User: How can a small helical binder cover exposed hydrophobic side chains while accommodating the acidic ones beside them? That is the problem at this site on the Streptomyces killer toxin-like beta/gamma crystallin domain-containing protein.

Target: MKRTVKRSVLSALTTLGAAISLTLVTSPQAHAIDMVECGPSDFLTVNWHIEYGGSWSTEKSCFANAGEFDMDVMGTEWLDSISTGNNRVQWWGDGRWQPDTPIGKNTVYTFPNHPGGVALDWIRIL

Starting 65-residue minibinder: SAEEKLEMIASGKVTKELIRELHLVKNLVPGSGHEEYKAMIKDADDNGTPEEMPTVLVYIMDALQ

Expert: It has to bury nonpolar surface while leaving polar groups a partner or access to water. The structures here are computed, so every binding effect is a prediction rather than a measurement.

User: One design combines I to S at position 9 with L to A at position 64. Binder I9 touches target Y52 and hydrogen-bonds to it through the backbone; L64 has no steady contact. Would dropping this pair mean missing a better binder?

Expert: No, drop it; predicted binding declines sharply. No reliable bound arrangement emerges, and the two effects cannot be separated.

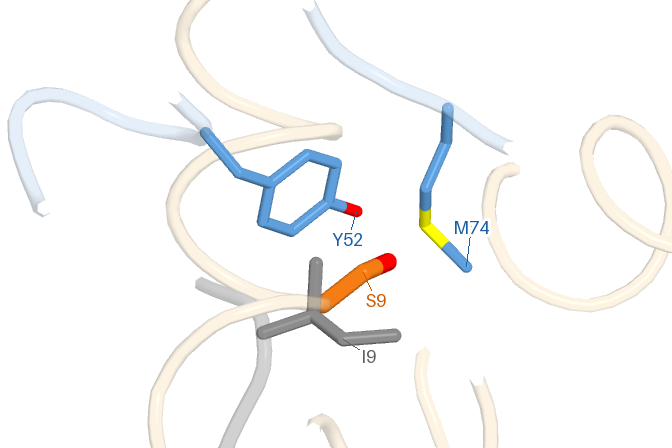
I to S at position 9 is shown with target Y52 and M74, the old side chain gray, the new orange and target residues blue. Each close-up shows one of several predicted models, with close polar atoms joined by dashes; the description keeps to bonds found in a majority of the models.

User: Binder P50, in a loop, grazes target M74 and G75. Does P to M at position 50 bind more tightly than the start?

Expert: No; modelled binding is far weaker, with no dependable placement. Proline's rigidity may help shape this loop.

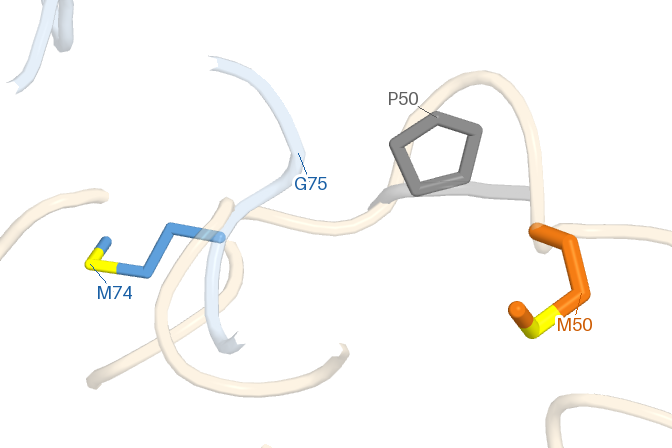
P to M at position 50 appears with target M74 and G75.

User: On binder helix 2, N27 touches target F69 and D70, hydrogen-bonding to the latter's backbone. Is the interaction likely to be reinforced by N to Q at position 27?

Expert: No, likely badly undermined. The complex becomes uncertain; glutamine's extra methylene may push the amide past its partner.

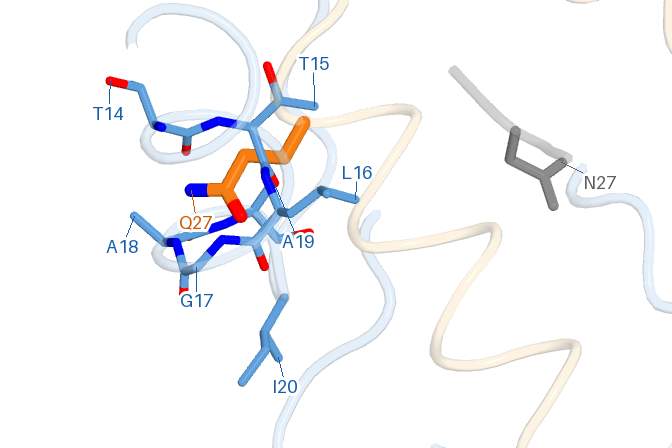
N to Q at position 27 is overlaid on the earlier pose, with target T14 through I20.

User: I'm tempted to drop L to N at position 64, since this helix 4 leucine has no regular target partner. Would I miss a better binder?

Expert: No; predicted binding falls steeply, leaving no convincing pose. Contacts don't explain it, but leucine may support the binder's fold, which would also fit the design containing A64.

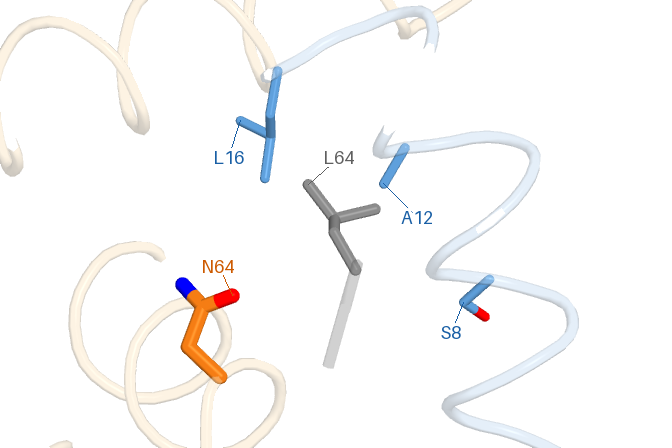
L to N at position 64 is overlaid on the earlier pose, with target S8, A12 and L16.

User: Binder G31, in helix 2, also lacks a steady contact. Does G to P at position 31 tighten binding?

Expert: No; computed binding is much weaker and the placement unresolved. Proline may forbid a backbone shape that glycine allows.

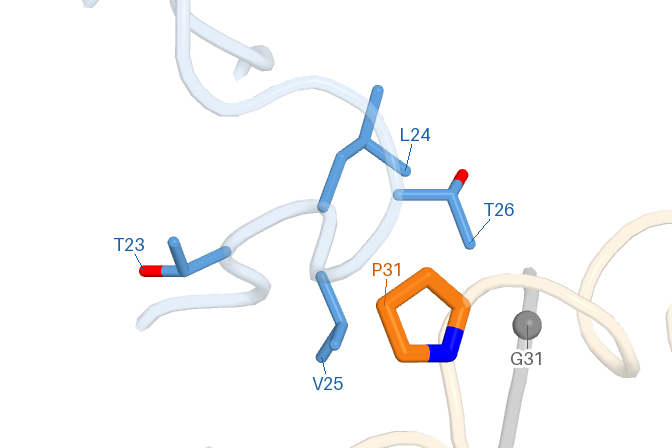
G to P at position 31 is overlaid on the earlier pose, with target T23 through T26.

User: Is L to V at position 24 likely to reinforce the interaction? This helix 2 leucine makes no consistent target contact.

Expert: No, it likely undermines it severely. There is no trustworthy complex to inspect, but beta-branched valine may destabilize the helix.

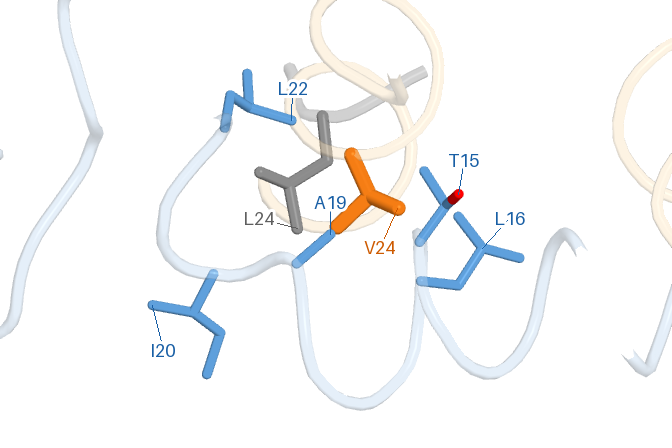
L to V at position 24 is overlaid on the earlier pose, with target residues including L16, A19 and I20.

User: In helix 2, binder K16 forms a salt bridge with target E59 and hydrogen-bonds to the T58 backbone, while binder R20 touches target M35. Should I keep K to L at position 16 with R to I at position 20?

Expert: No, drop it; expected binding declines greatly, with no clear docking. Removing two positive charges near an acidic surface may hurt, though neither replacement is isolated.

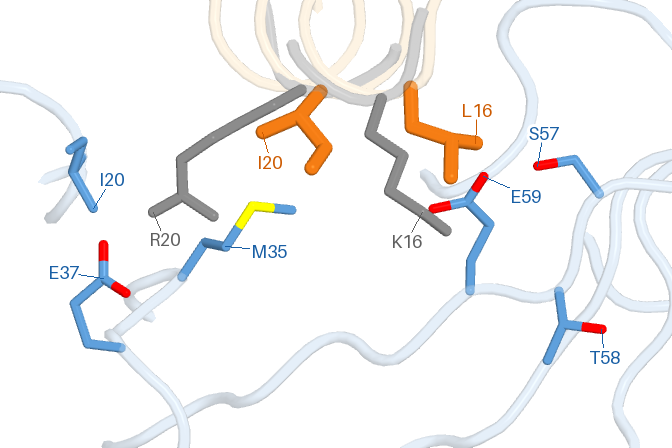
K to L at position 16 and R to I at position 20 appear with target residues including M35, T58 and E59.

User: Does K to S at position 16 alone, replacing that partner of target T58 and E59, bind more tightly than the start?

Expert: Yes, it is predicted to bind far more tightly, and becomes the best design so far. S16 hydrogen-bonds to target E59. The binder shifts, its I19 reaching target I50 while its I9 and L22 lose packing against target Y52 and M74, respectively. A short polar side chain may allow better seating while still satisfying the carboxylate.

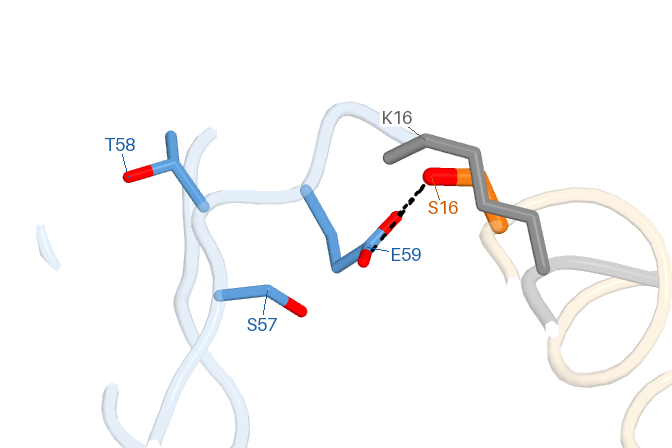
K to S at position 16 appears with target S57, T58 and E59.

User: Binder H23, in helix 2, lies against target M35, W48, F69, M71 and V73, hydrogen-bonding to the M71 backbone. Binder L57, in helix 4, touches target V73. With S16 retained, would H to Y at position 23 plus L to I at position 57 reinforce binding?

Expert: No, it is likely heavily undermined. Y23 reaches target I50 and M74 and hydrogen-bonds to E77, but loses M35 and the backbone bond. In the shifted binder, I57 only brushes target V73, and L22 leaves it. Tyrosine's bulk, isoleucine's branching or both could be responsible.

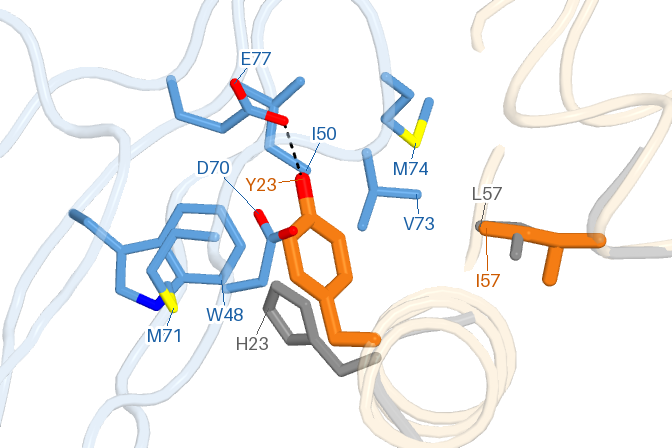
H to Y at position 23 and L to I at position 57 appear with target residues including W48, V73 and E77.

User: I'm tempted to drop P to E at position 30, where the helix 2 proline has no stable target contact. Would I miss a better binder?

Expert: Yes, keep it; predicted binding improves, so E30 joins S16 in the best design so far. E30 rests against target D70 despite their like charges. The pose shifts, moving binder D45 away from D70 and binder I19 off target I50. Relieving proline's backbone constraint may outweigh the repulsion, but the contacts offer no clear explanation.

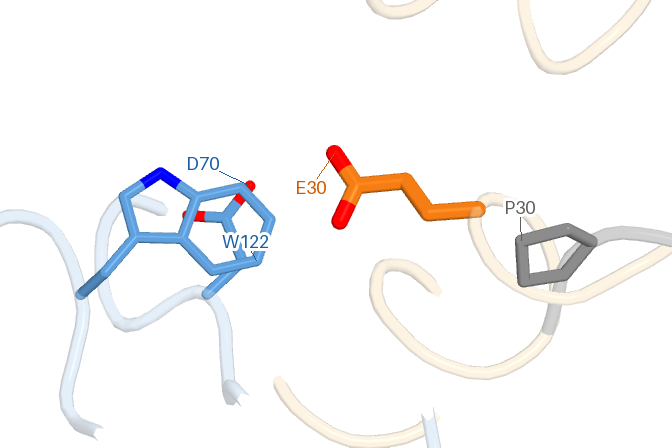
P to E at position 30 appears with target D70 and W122.

User: Binder K26, in helix 2, touches target D70, D72 and V73, with a salt bridge to D70 and a hydrogen bond to the D72 backbone. Does K to N at position 26 bind more tightly than the best design so far?

Expert: No; modelled binding is far weaker. N26 hydrogen-bonds to target D70 and still touches V73, but the salt bridge and backbone bond disappear. Contacts gained elsewhere apparently cannot replace lysine's charge and reach.

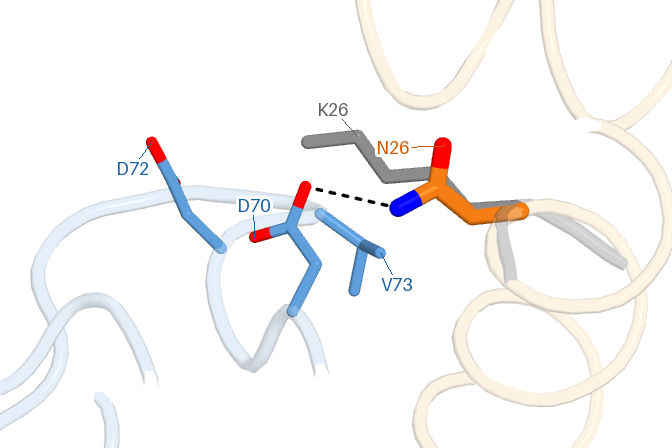
K to N at position 26 appears with target D70, D72 and V73.

User: Binder E30 sits against target D70. Is the interaction likely to be reinforced by E to F at position 30?

Expert: No, likely greatly undermined, although F30 touches target D70 and W122 and the shifted binder adds packing elsewhere. The contacts don't explain this. Simply avoiding proline seems insufficient; the position may prefer a flexible polar side chain.

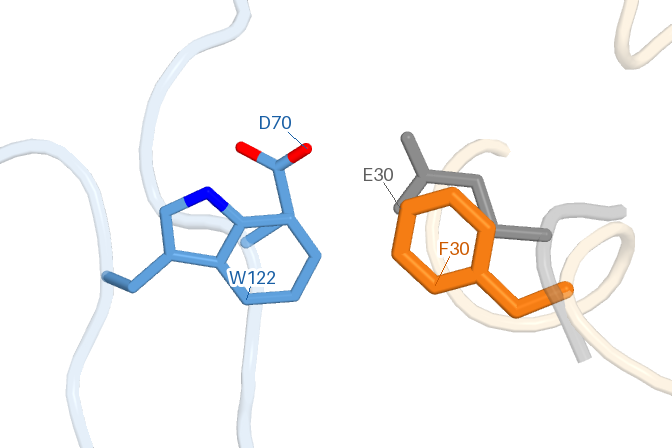
E to F at position 30 appears with target D70 and W122.

User: Binder H23 occupies the hydrophobic patch around target W48, and binder M53, in helix 4, touches target V73. Would dropping H to L at position 23 with M to Q at position 53 mean missing a better binder?

Expert: Yes, keep it; it is predicted to bind better, and both replacements carry forward. L23 retains histidine's packing partners without the backbone bond. Q53 touches target D72 and V73, hydrogen-bonding to D72's side chain and backbone. The pose shifts, and binder G12, V14 and L18 gain target S55, S57 and M74, respectively. Leucine plausibly suits the nonpolar patch and glutamine its acidic rim, but neither can be credited alone.

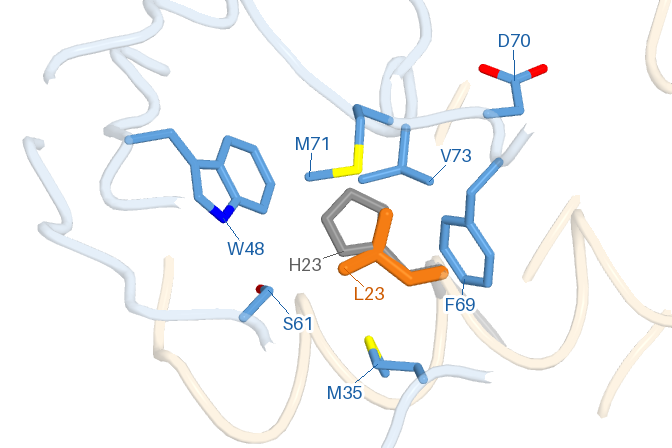
H to L at position 23 appears with target residues including M35, W48, F69, M71 and V73.

User: Binder L57 leans on target V73. Does L to V at position 57 bind more tightly than this new best design?

Expert: No; computed binding is much weaker, without a credible pose. Valine may reach V73 poorly or disturb helix 4. The earlier design containing I57 also fits a dislike of beta-branching here.

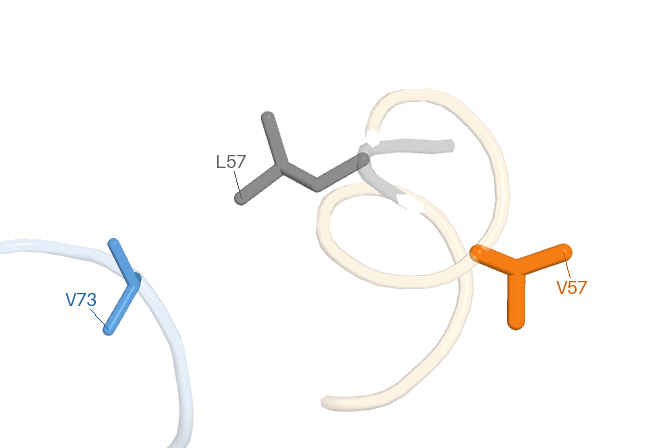
L to V at position 57 appears with target V73.

User: Binder T49, in a loop, has no lasting target contact. Is T to W at position 49 likely to reinforce the interaction?

Expert: No, it likely undermines it substantially. Tryptophan finds no steady partner, and binder V14 and L18 lose target S57 and M74. Its bulk may shift the binder by altering the loop.

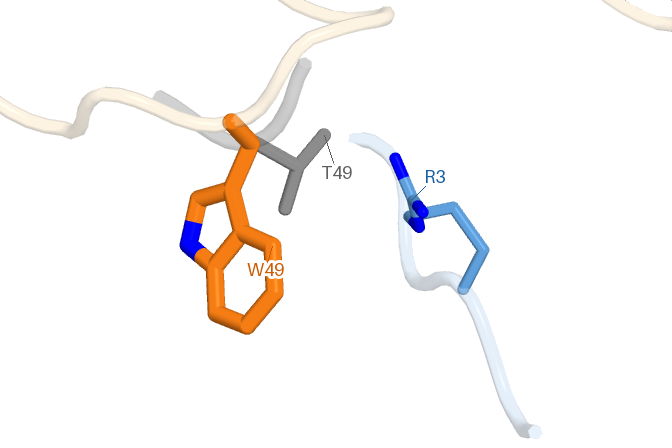
T to W at position 49 appears with target R3.

User: Binder G48, in the same loop, also lacks a regular partner. Would I miss a better binder by dropping G to W at position 48?

Expert: No, drop it; predicted binding declines. This tryptophan makes no steady contact either. Binder E51 and P54 gain target Y52, but binder G12, V14 and L18 lose their recently gained contacts, apparently an unfavorable exchange.

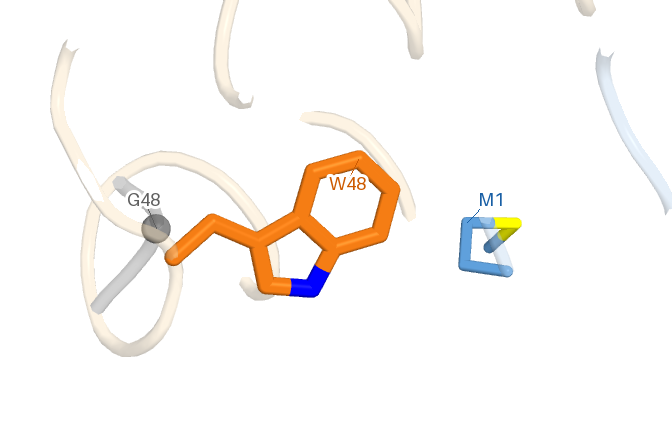
G to W at position 48 of the binder appears with target M1.

User: Which design is best overall?

Expert: The one combining K to S at position 16, H to L at position 23, P to E at position 30 and M to Q at position 53. Its predicted binding is far better than the start's, and its interface is modelled with confidence.

Sequence: SAEEKLEMIASGKVTSELIRELLLVKNLVEGSGHEEYKAMIKDADDNGTPEEQPTVLVYIMDALQ

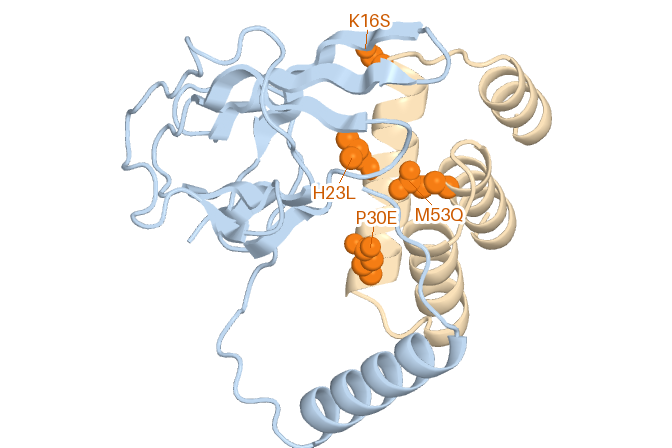
The whole complex shows the target in pale blue and the binder in pale orange, with side chains that differ from the start as orange spheres.

User: What does this target want from a binder?

Expert: The predictions favor a nonpolar center with polar partners around it. Binder I19 and L23 cover the patch around target W48, while binder V14, L18, L22, P54 and L57 cover target V73 and M74. At the rim, they favor small polar S16 for target E59, long cationic K26 for target D70, the short amide N27 for D70's backbone, and Q53, assessed only alongside L23, for target D72. Glutamate is preferred to proline or phenylalanine at binder position 30, despite its charge.

They argue against shortening binder K26, lengthening N27, or introducing valine at 24 or 57, proline at 31, tryptophan at 48 or 49, methionine at 50 or asparagine at 64. Several of those positions make little or no target contact, so preserving the binder's own shape appears to matter too.